The target is a cupin domain-containing protein from a candidate division WOR-3 bacterium.

Target sequence: MKIKKIEEVKPEIPQMPGTKNVTIQWLFTKNDGAPHYAMRLFTIKPGGEIPVHSHTDMEHEILIIEGEAMMKDGISEVLVKRGDALLILPNEKHGFTNNSNIPFRFICVIPLLK

Starting antibody Fv, numbered sequentially along each chain: VH: EVQLVESGGGLVQPGGSLRLSCAASGFTISYSDIHWVRQAPGKGLEWVASILISSRDTSYADSVKGRFTISADTSKNTAYLQMNSLRAEDTAVYYCARMVSMTIVRPDARRHSDYWGQGTLVTVSS VL: DIQMTQSPSSLSASVGDRVTITCRASQSIYNRLAWYQQKPGKAPKLLIYSASNLASGVPSRFSGSRSGTDFTLTISSLQPEDFATYYCQQSYSGSPFTFGQGTKVEIK

Co-folded model of the target and the binder:
Amino acid sequence: MKIKKIEEVKPEIPQMPGTKNVTIQWLFTKNDGAPHYAMRLFTIKPGGEIPVHSHTDMEHEILIIEGEAMMKDGISEVLVKRGDALLILPNEKHGFTNNSNIPFRFICVIPLLK
Amino acid sequence: EVQLVESGGGLVQPGGSLRLSCAASGFTISYSDIHWVRQAPGKGLEWVASILISSRDTSYADSVKGRFTISADTSKNTAYLQMNSLRAEDTAVYYCARMVSMTIVRPDARRHSDYWGQGTLVTVSS
Amino acid sequence: DIQMTQSPSSLSASVGDRVTITCRASQSIYNRLAWYQQKPGKAPKLLIYSASNLASGVPSRFSGSRSGTDFTLTISSLQPEDFATYYCQQSYSGSPFTFGQGTKVEIK
């Protein structure tokens, strides 16, 4: 059993182009012995953004744990907030804009595809 | 209560222009989507255009691309569909709508409603 | 574009009948399918979203199901107010959305 405190996991800047004021923390991944899924924590500071993008081969399972942001899925713009769960399927557009004055944070689980 | 009200429909000649309005009340369109869906007499539903207003992201059906322009004026809480180079096949009732998101799982029932206007008729004929 | 093939185009039924309407998608859309009811002169009304979830205020006699790319709307016991036209609509992968051609449910 592995136990991690999120404040002890080093935040990184995401490799995805176009993010603003966004950090990622890899909570569990293959390097921790996870065989099937990675669990990541995203933080978007006030005024920050993950631009709209999509992936062909994976879904994202998301739980929002802090704050609120405008979610864009190519069909809708809708405010999402703490307690909301999202399922983003392969090829579906998704992005987030934090127009609030507090951090927006969500857990994102993705499959390990190889 | 959330309402969408279309206006601006009417009779127009082929090649003419018309601007439809979609006035929203009960919510602020600044952070919303608006879609236009049309229904020709006796036919089914056809999606026409959409705008994600805060990002100004627009999309169009191939049948209207280059002829129709969707826009919004957030100060008037209103979306617009500018229709140019109108053709007989554009004759339809035009609805504006805010669509339900299927991305959010396990919804508050109040957040999983769509909203449609009453529709406005556009007739394109000589 | 993703095409939705809806069947039947019309049906006649009596109050109390079980009614089944189907849509097939031309490719995988997962559960990104909605069912709408439309009465003459009215805007469409959402019945089912995400293939199987009832929209707010929709009676429990309506249900939706999915098997692969095949989707089914079922009315377990038809009521007088259920005589209408029904449309499926996919919203997978953004634009364009596509609708089935509709199924008119008429009184026998």
């Amino acid at each position: 059993m592995k136990i991690k405190k999120i404040e002890e996991v080093k935040p990184e800047i995401p490799q995805m182009p176009g993010t603003k004021n966004v950090t990622i923390q890899w909570l569990f991944t293959k390097n921790d012995g996870a065989p099937h899924y990675a669990m990541r924590l995203f933080t978007i500071k006030p005024g920050g953004e993950i631009p709209v993008h999509s992936h062909t081969d994976m879904e994202h399972e998301i739980l929002i744990i802090e704050g609120e942001a405008m979610m864009k899925d190519g069909i809708s713009e809708v405010l999402v907030k703490r307690g909301d769960a999202l399922l983003i399927l392969p090829n579906e557009k998704h992005g987030f804009t934090n127009n609030s004055n507090i951090p927006f944070r969500f857990i994102c689980v993705i499959p390990l595809l190889k | 209560e959330v309402q969408l009200v279309e206006s601006g429909g009417g009779l127009v000649q082929p090649g003419g222009s018309l601007r439809l309005s979609c006035a929203a009340s009960g919510f602020t369109i600044s952070y919303s989507d608006i879609h236009w869906v049309r229904q020709a007499p006796g036919k089914g539903l056809e999606w026409v255009a959409s705008i994600l207003i805060s990002s100004r992201d627009t999309s169009y059906a191939d049948s209207v691309k280059g002829r129709f322009t969707i826009s919004a004026d957030t100060s008037k809480n209103t979306a617009y569909l500018q229709m140019n180079s109108l053709r007989a096949e554009d004759t339809a009732v035009y609805y504006c709508a805010r669509m339900v998101s299927m991305t959010i799982v396990r919804p508050d029932a109040r957040r999983h409603s769509d909203y449609w206007g009453q529709g406005t008729l556009v007739t394109v004929s000589s | 574009d993703i095409q939705m093939t809806q069947s039947p185009s019309s049906l006649s039924a009596s109050v109390g009948d079980r009614v089944t309407i189907t849509c097939r998608a031309s490719q995988s859309i997962y559960n990104r399918l909605a069912w709408y009811q439309q009465k003459p002169g009215k805007a469409p009304k959402l019945l089912i979203y995400s293939a199987s979830n009832l929209a707010s205020g929709v009676p429990s006699r309506f249900s939706g199901s999915r098997s692969g790319t095949d989707f089914t709307l079922t009315i377990s016991s038809l009521q007088p107010e259920d005589f209408a036209t029904y449309y499926c609509q996919q919203s997978y992968s953004g634009s364009p959305f596509t609708f089935g051609q509709g199924t008119k449910v008429e009184i026998k």

Every structure and binding effect here is computed rather than measured.

## Mutant 1

Is the heavy-chain S32H/light-chain Y92M mutant a stronger binder?

Prediction: No, it's much weaker. In the starting design, our first baseline, light-chain Tyr92 rests against target Pro90 and Glu92 and hydrogen-bonds to Asn91 and the Pro90 backbone. Heavy-chain Ser32 only grazes target Glu77. The mutant cannot be placed reliably; losing the tyrosine is a plausible cause, though either mutation could contribute.

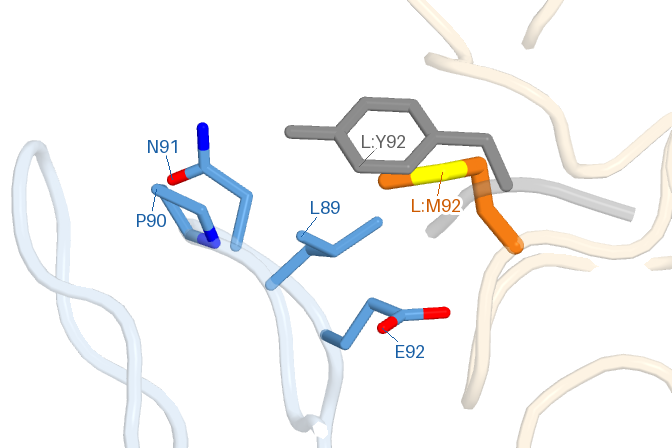
Light-chain Y92M beside target Pro90, Asn91 and Glu92, with the old side chain gray, the new one orange and target residues blue. Here and below, any dashes link polar atoms that lie close in one sampled model; the discussion ignores those that don't recur across predictions.

## Mutant 2

Briefly: what does heavy-chain D33I/M99L do to binding?

Prediction: Little or nothing, so the baseline stays. Asp33 touches target Ser76, while Ile33 also reaches Gly74 and Ile75 and makes a backbone hydrogen bond to Glu77. Met99 brushes target Ser76; Leu99 meets Ile75. Heavy-chain Leu52, however, trades target Gly74, Ser76 and Glu77 for Lys72, perhaps offsetting the gains.

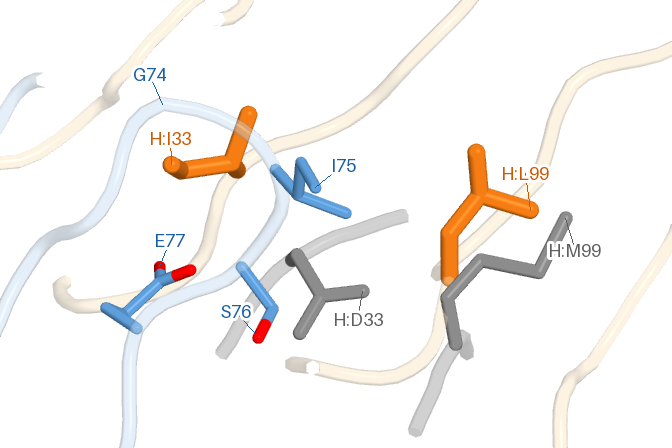
Heavy-chain D33I/M99L near target Gly74, Ile75, Ser76 and Glu77.

## Mutant 3

For heavy-chain R98E/T103N, which way does binding move?

Prediction: Sharply downward. Thr103, in CDR-H3, sits against target Met71, hydrogen-bonds to Asp73 and pairs backbones with Leu87. Arg98 lies just within reach of target Glu77. The mutant has no dependable binding position. Glutamate may repel Glu77, and asparagine lacks threonine's methyl group for packing.

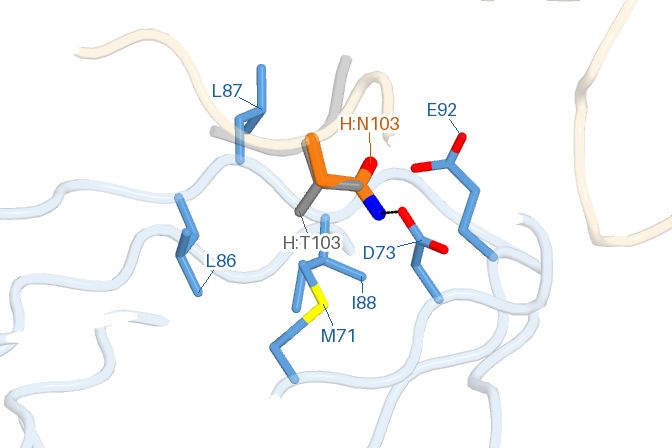
Heavy-chain T103N among target Met71, Asp73 and Leu87.

## Mutant 4

Consider light-chain S91G/S93N. Does it raise, lower or preserve binding?

Prediction: It lowers it greatly. These CDR-L3 serines make only glancing contact, Ser91 with target Ile75 and Ser93 with Asn91 and Glu92, so lost contacts hardly explain why the modelled complex becomes uncertain. Glycine might loosen the loop that presents light-chain Tyr92.

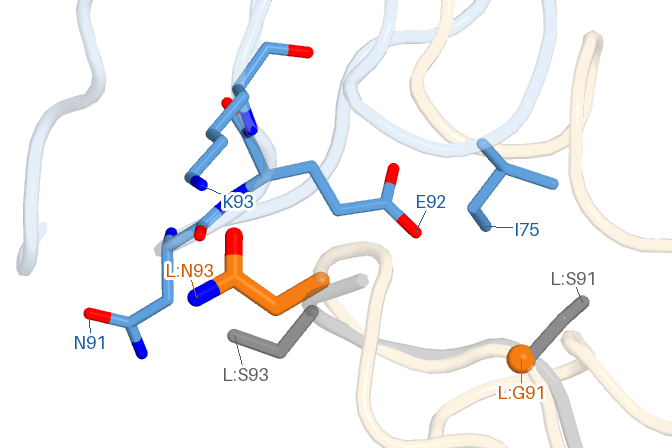
Light-chain S91G/S93N laid onto the baseline pose, near target Ile75, Asn91 and Glu92.

## Mutant 5

If heavy-chain S30H/V105I were the only difference from the baseline, would binding remain the same?

Prediction: No, it would decrease. His30 skims target Glu77 just as serine does, and Ile105 keeps valine's backbone pairing with target Ala85. Heavy-chain Arg106 even gains contact with target Asp84 and the Leu79 backbone. The contacts don't account for the decline.

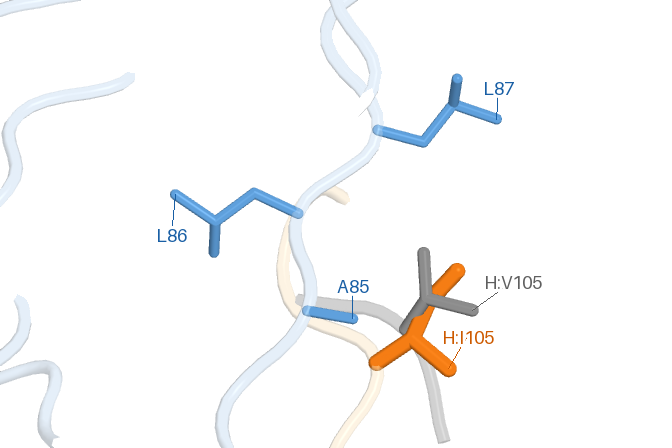
Heavy-chain V105I beside target Ala85, Leu86 and Leu87.

## Mutant 6

Where does heavy-chain Y31W/R111K land relative to the baseline?

Prediction: Far below it. Tyr31, in CDR-H1, leans on target Met70, while Arg111 has no lasting target contact. No trustworthy pose emerges for the mutant. Tryptophan may be too bulky here, or Arg111 may help shape CDR-H3.

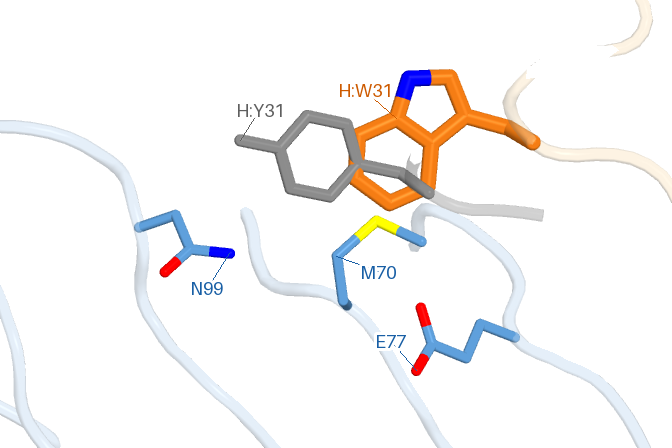
Heavy-chain Y31W near target Met70, Glu77 and Asn99.

## Mutant 7

Is heavy-chain D33N/light-chain Y92H a stronger binder?

Prediction: No, it's far weaker. Asn33 removes a charge beside target Ser76, and His92 puts a smaller ring against the target's Pro90–Glu92 loop. The binding position becomes uncertain. As with methionine, histidine may fail to reproduce tyrosine's fit, but neither is tested alone.

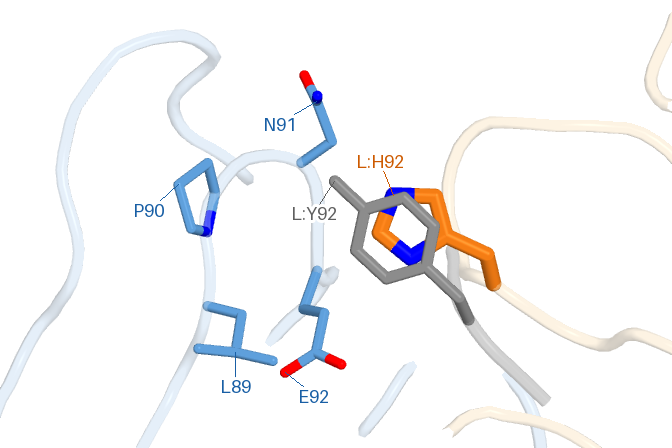
Light-chain Y92H beside target Pro90, Asn91 and Glu92.

## Mutant 8

In short, how does heavy-chain I53T/I104G affect binding?

Prediction: It impairs it severely. Ile104 nestles among target Met71, Val78, Val80 and Leu86, while Ile53 hydrogen-bonds to target Glu77 through its backbone. The mutant finds no convincing pose. Threonine could keep that backbone bond, so stripping the side chain from a hydrophobic patch is the likelier cause.

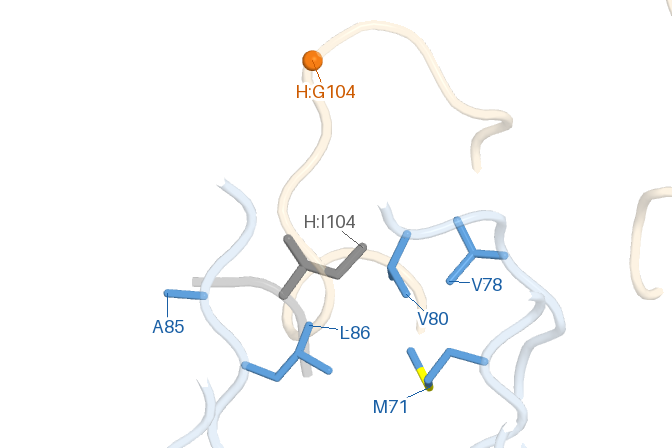
Heavy-chain I104G laid onto the baseline pose, among target Met71, Val78, Val80 and Leu86.

## Mutant 9

For heavy-chain D33Y/light-chain S91L, in which direction does binding change?

Prediction: Upward, and both mutations enter the baseline. Where Asp33 touches only target Ser76, Tyr33 spreads across Lys72, Gly74, Ile75 and Ser76, hydrogen-bonds to the Gly74 backbone and uses its own backbone to bond with Glu77. Leu91 turns serine's faint contact with target Ile75 into hydrophobic packing.

Heavy-chain neighbors shift too: Ser32 hydrogen-bonds to target Glu77, Arg98 forms a salt bridge with it, Leu52 moves to Lys72, and Tyr31 leaves Met70. Fuller coverage of the target's Ile75 loop probably helps, though the credit belongs to the pair.

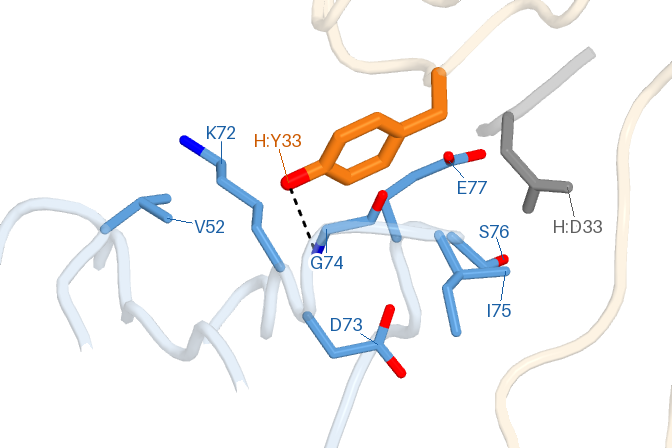
Heavy-chain D33Y along target Lys72 through Glu77.

## Mutant 10

Take heavy-chain Y31H/light-chain R32K. Does it raise, lower or preserve binding?

Prediction: It lowers it. His31, like tyrosine, only brushes target Glu77 and Asn99. Lys32 keeps arginine's packing against target Leu89 and salt bridge with Glu92, but drops the hydrogen bond to the Leu87 backbone. CDR-H3 contacts also rearrange, with Thr103 losing its bond to target Asp73. Charge alone may not replace arginine's branched hydrogen-bonding tip.

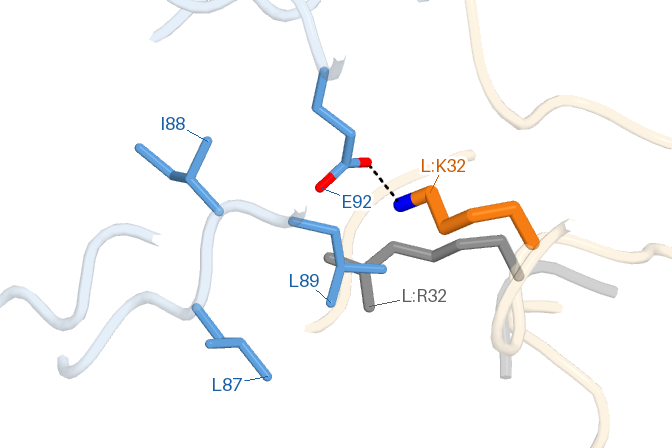
Light-chain R32K near target Leu87, Leu89 and Glu92.

## Mutant 11

With only heavy-chain L52F/T103R changed, would binding stay the same?

Prediction: No, it would fall. Phe52 meets target Lys72 as leucine does. Arg103 keeps the backbone pairing with target Leu87 and forms salt bridges with Asp73 and Glu92, but gives up threonine's packing against Met71, Leu86 and Ile88. That snug fit may be worth more than added charge pairs.

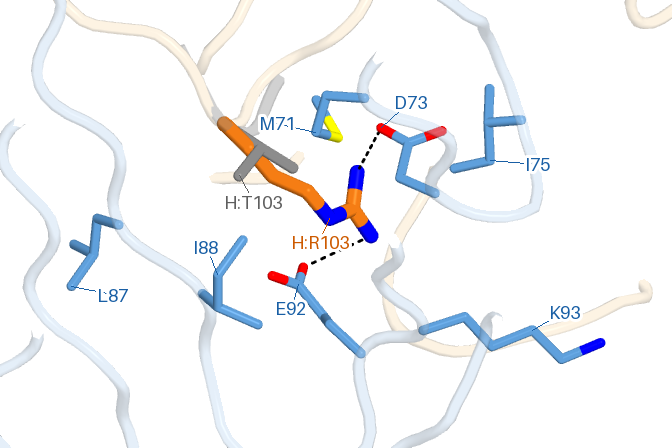
Heavy-chain T103R near target Met71, Asp73, Leu87 and Glu92.

## Mutant 12

How does heavy-chain R106Q/light-chain F97L compare with the baseline?

Prediction: It lands far below. Arg106 forms a salt bridge with target Asp84 and hydrogen-bonds to the Leu79 backbone, while Phe97 presses against target Ile75. The mutant's placement is unreliable. Glutamine cannot supply the charge and leucine offers less surface, so either loss could matter.

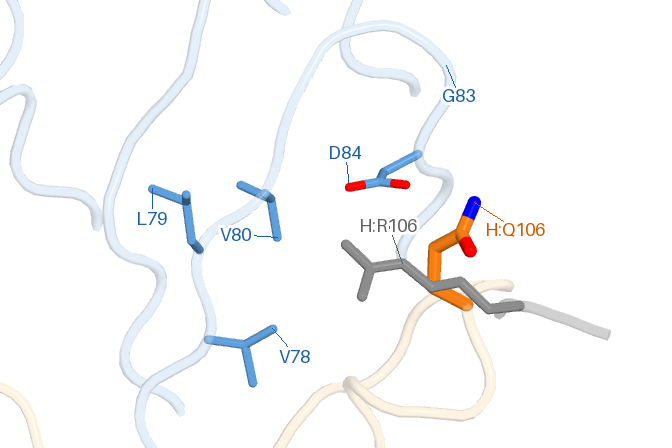
Heavy-chain R106Q laid onto the baseline pose, near target Leu79 and Asp84.

## Mutant 13

Does heavy-chain Y31P/R98K make a stronger binder?

Prediction: Yes, stronger, and both mutations are carried forward. Tyr31 grazes target Glu77 and Asn99, and Pro31 grazes only Glu77. Lys98 preserves arginine's salt bridge with that glutamate. These contacts don't explain the gain; proline might steady CDR-H1 in a useful shape.

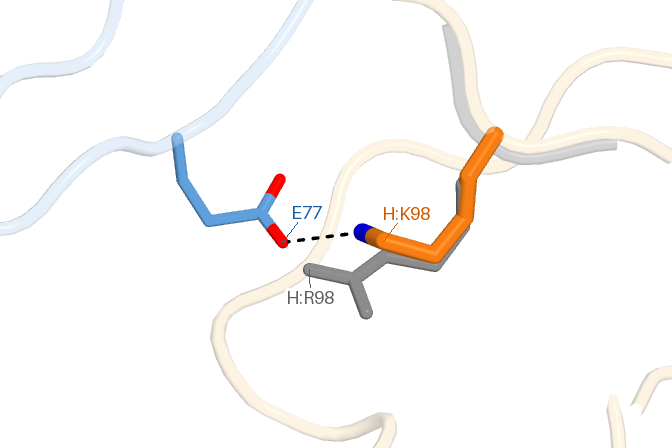
Heavy-chain R98K beside target Glu77.

## Mutant 14

Briefly: what is the effect of heavy-chain Y33D/light-chain L91Y on binding?

Prediction: It impairs it greatly. Restoring Asp33 shrinks tyrosine's broad footprint to target Ser76 alone, while Tyr91 still contacts target Ile75 as leucine does. Heavy-chain Ser32 loses its bond to target Glu77, and His35 its packing against Ile75. This supports a role for Tyr33, although the larger Tyr91 may also crowd the site.

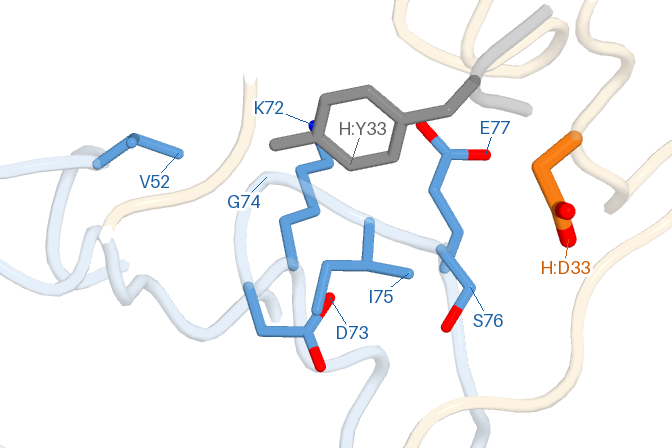
Heavy-chain Y33D along target Lys72 through Glu77.

## Mutant 15

For heavy-chain S32H/H35Y, which way does binding go?

Prediction: Steeply downward. His32 retains serine's hydrogen bond to target Glu77 and adds packing there. Tyr35, like histidine, touches target Ile75 and bonds to its backbone. The contacts offer no explanation, but both side chains grow and might strain the antibody. S32H also appears in the much weaker mutant 1.

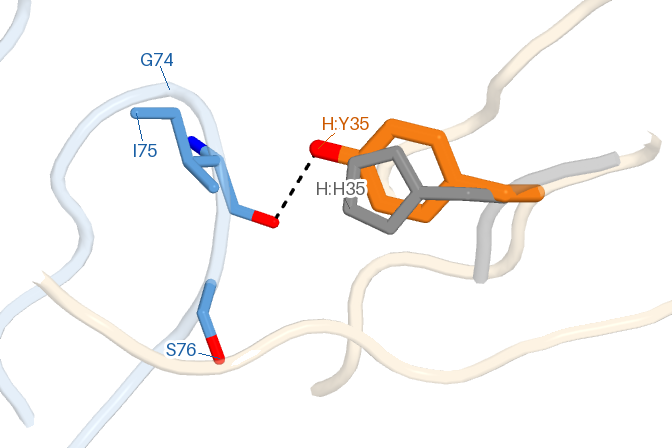
Heavy-chain H35Y beside target Gly74, Ile75 and Ser76.

## Mutant 16

Consider heavy-chain H35M/light-chain R32L. Is binding raised, lowered or preserved?

Prediction: Lowered, by a wide margin. His35 hydrogen-bonds to the target's Ile75 backbone, and Arg32 engages target Glu92 and the Leu87 backbone. Their nonpolar replacements cannot make those interactions, which may be why no credible pose is found.

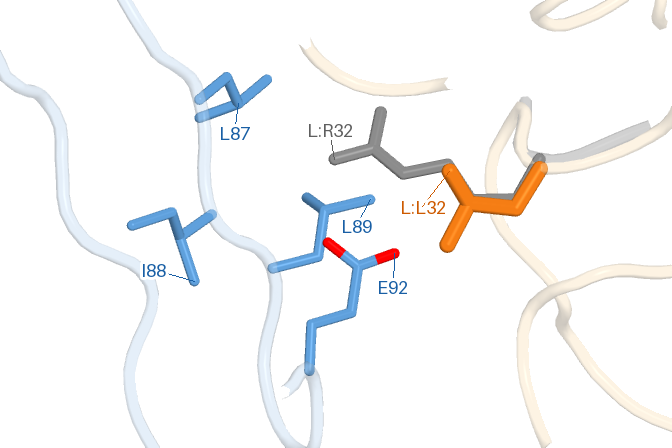
Light-chain R32L laid onto the baseline pose, near target Leu87, Leu89 and Glu92.

## What this target wants

The best design is mutant 13, combining heavy-chain Y31P/D33Y/R98K with light-chain S91L. It is predicted to bind far better than the start, with moderate confidence in the modelled interface.

Final sequence: VH: EVQLVESGGGLVQPGGSLRLSCAASGFTISPSYIHWVRQAPGKGLEWVASILISSRDTSYADSVKGRFTISADTSKNTAYLQMNSLRAEDTAVYYCAKMVSMTIVRPDARRHSDYWGQGTLVTVSS VL: DIQMTQSPSSLSASVGDRVTITCRASQSIYNRLAWYQQKPGKAPKLLIYSASNLASGVPSRFSGSRSGTDFTLTISSLQPEDFATYYCQQLYSGSPFTFGQGTKVEIK

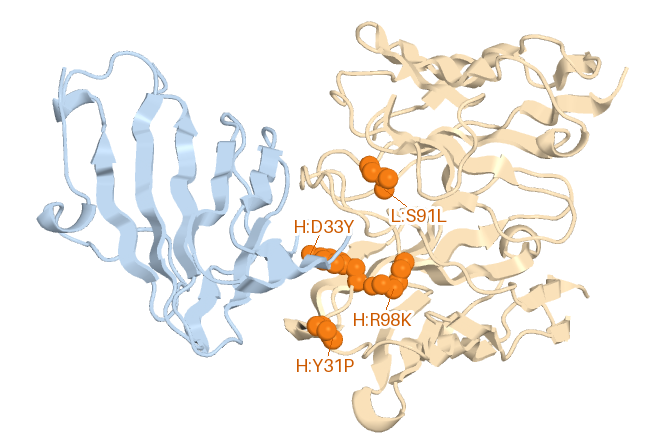
The final complex, with the target pale blue, the binder pale orange and side chains that differ from the start as orange spheres.

Because every mutation comes paired, individual preferences are inferences. The predictions favor enclosing the target's Ile75 loop with aromatic and hydrophobic side chains: heavy-chain Tyr33 and His35, and light-chain Leu91 and Phe97. Beside target Glu77, they favor a small Ser32 and a positive Lys98 on the heavy chain, with proline at position 31.

Heavy-chain CDR-H3 pairs backbones with the target's Ala85–Leu87 strand. Here the predictions favor compact Thr103, hydrophobic Ile104 against target Val78 and Val80, Val105 on the strand, and positive Arg106 facing target Asp84. On the light chain, they favor Arg32 and Tyr92 around the target's Leu87–Glu92 stretch.

They disfavor negative charge at heavy-chain 98, extra bulk at heavy-chain 32 and 35, glycine at heavy-chain 104 or light-chain 91, and trading close packing or backbone hydrogen bonds for charge alone.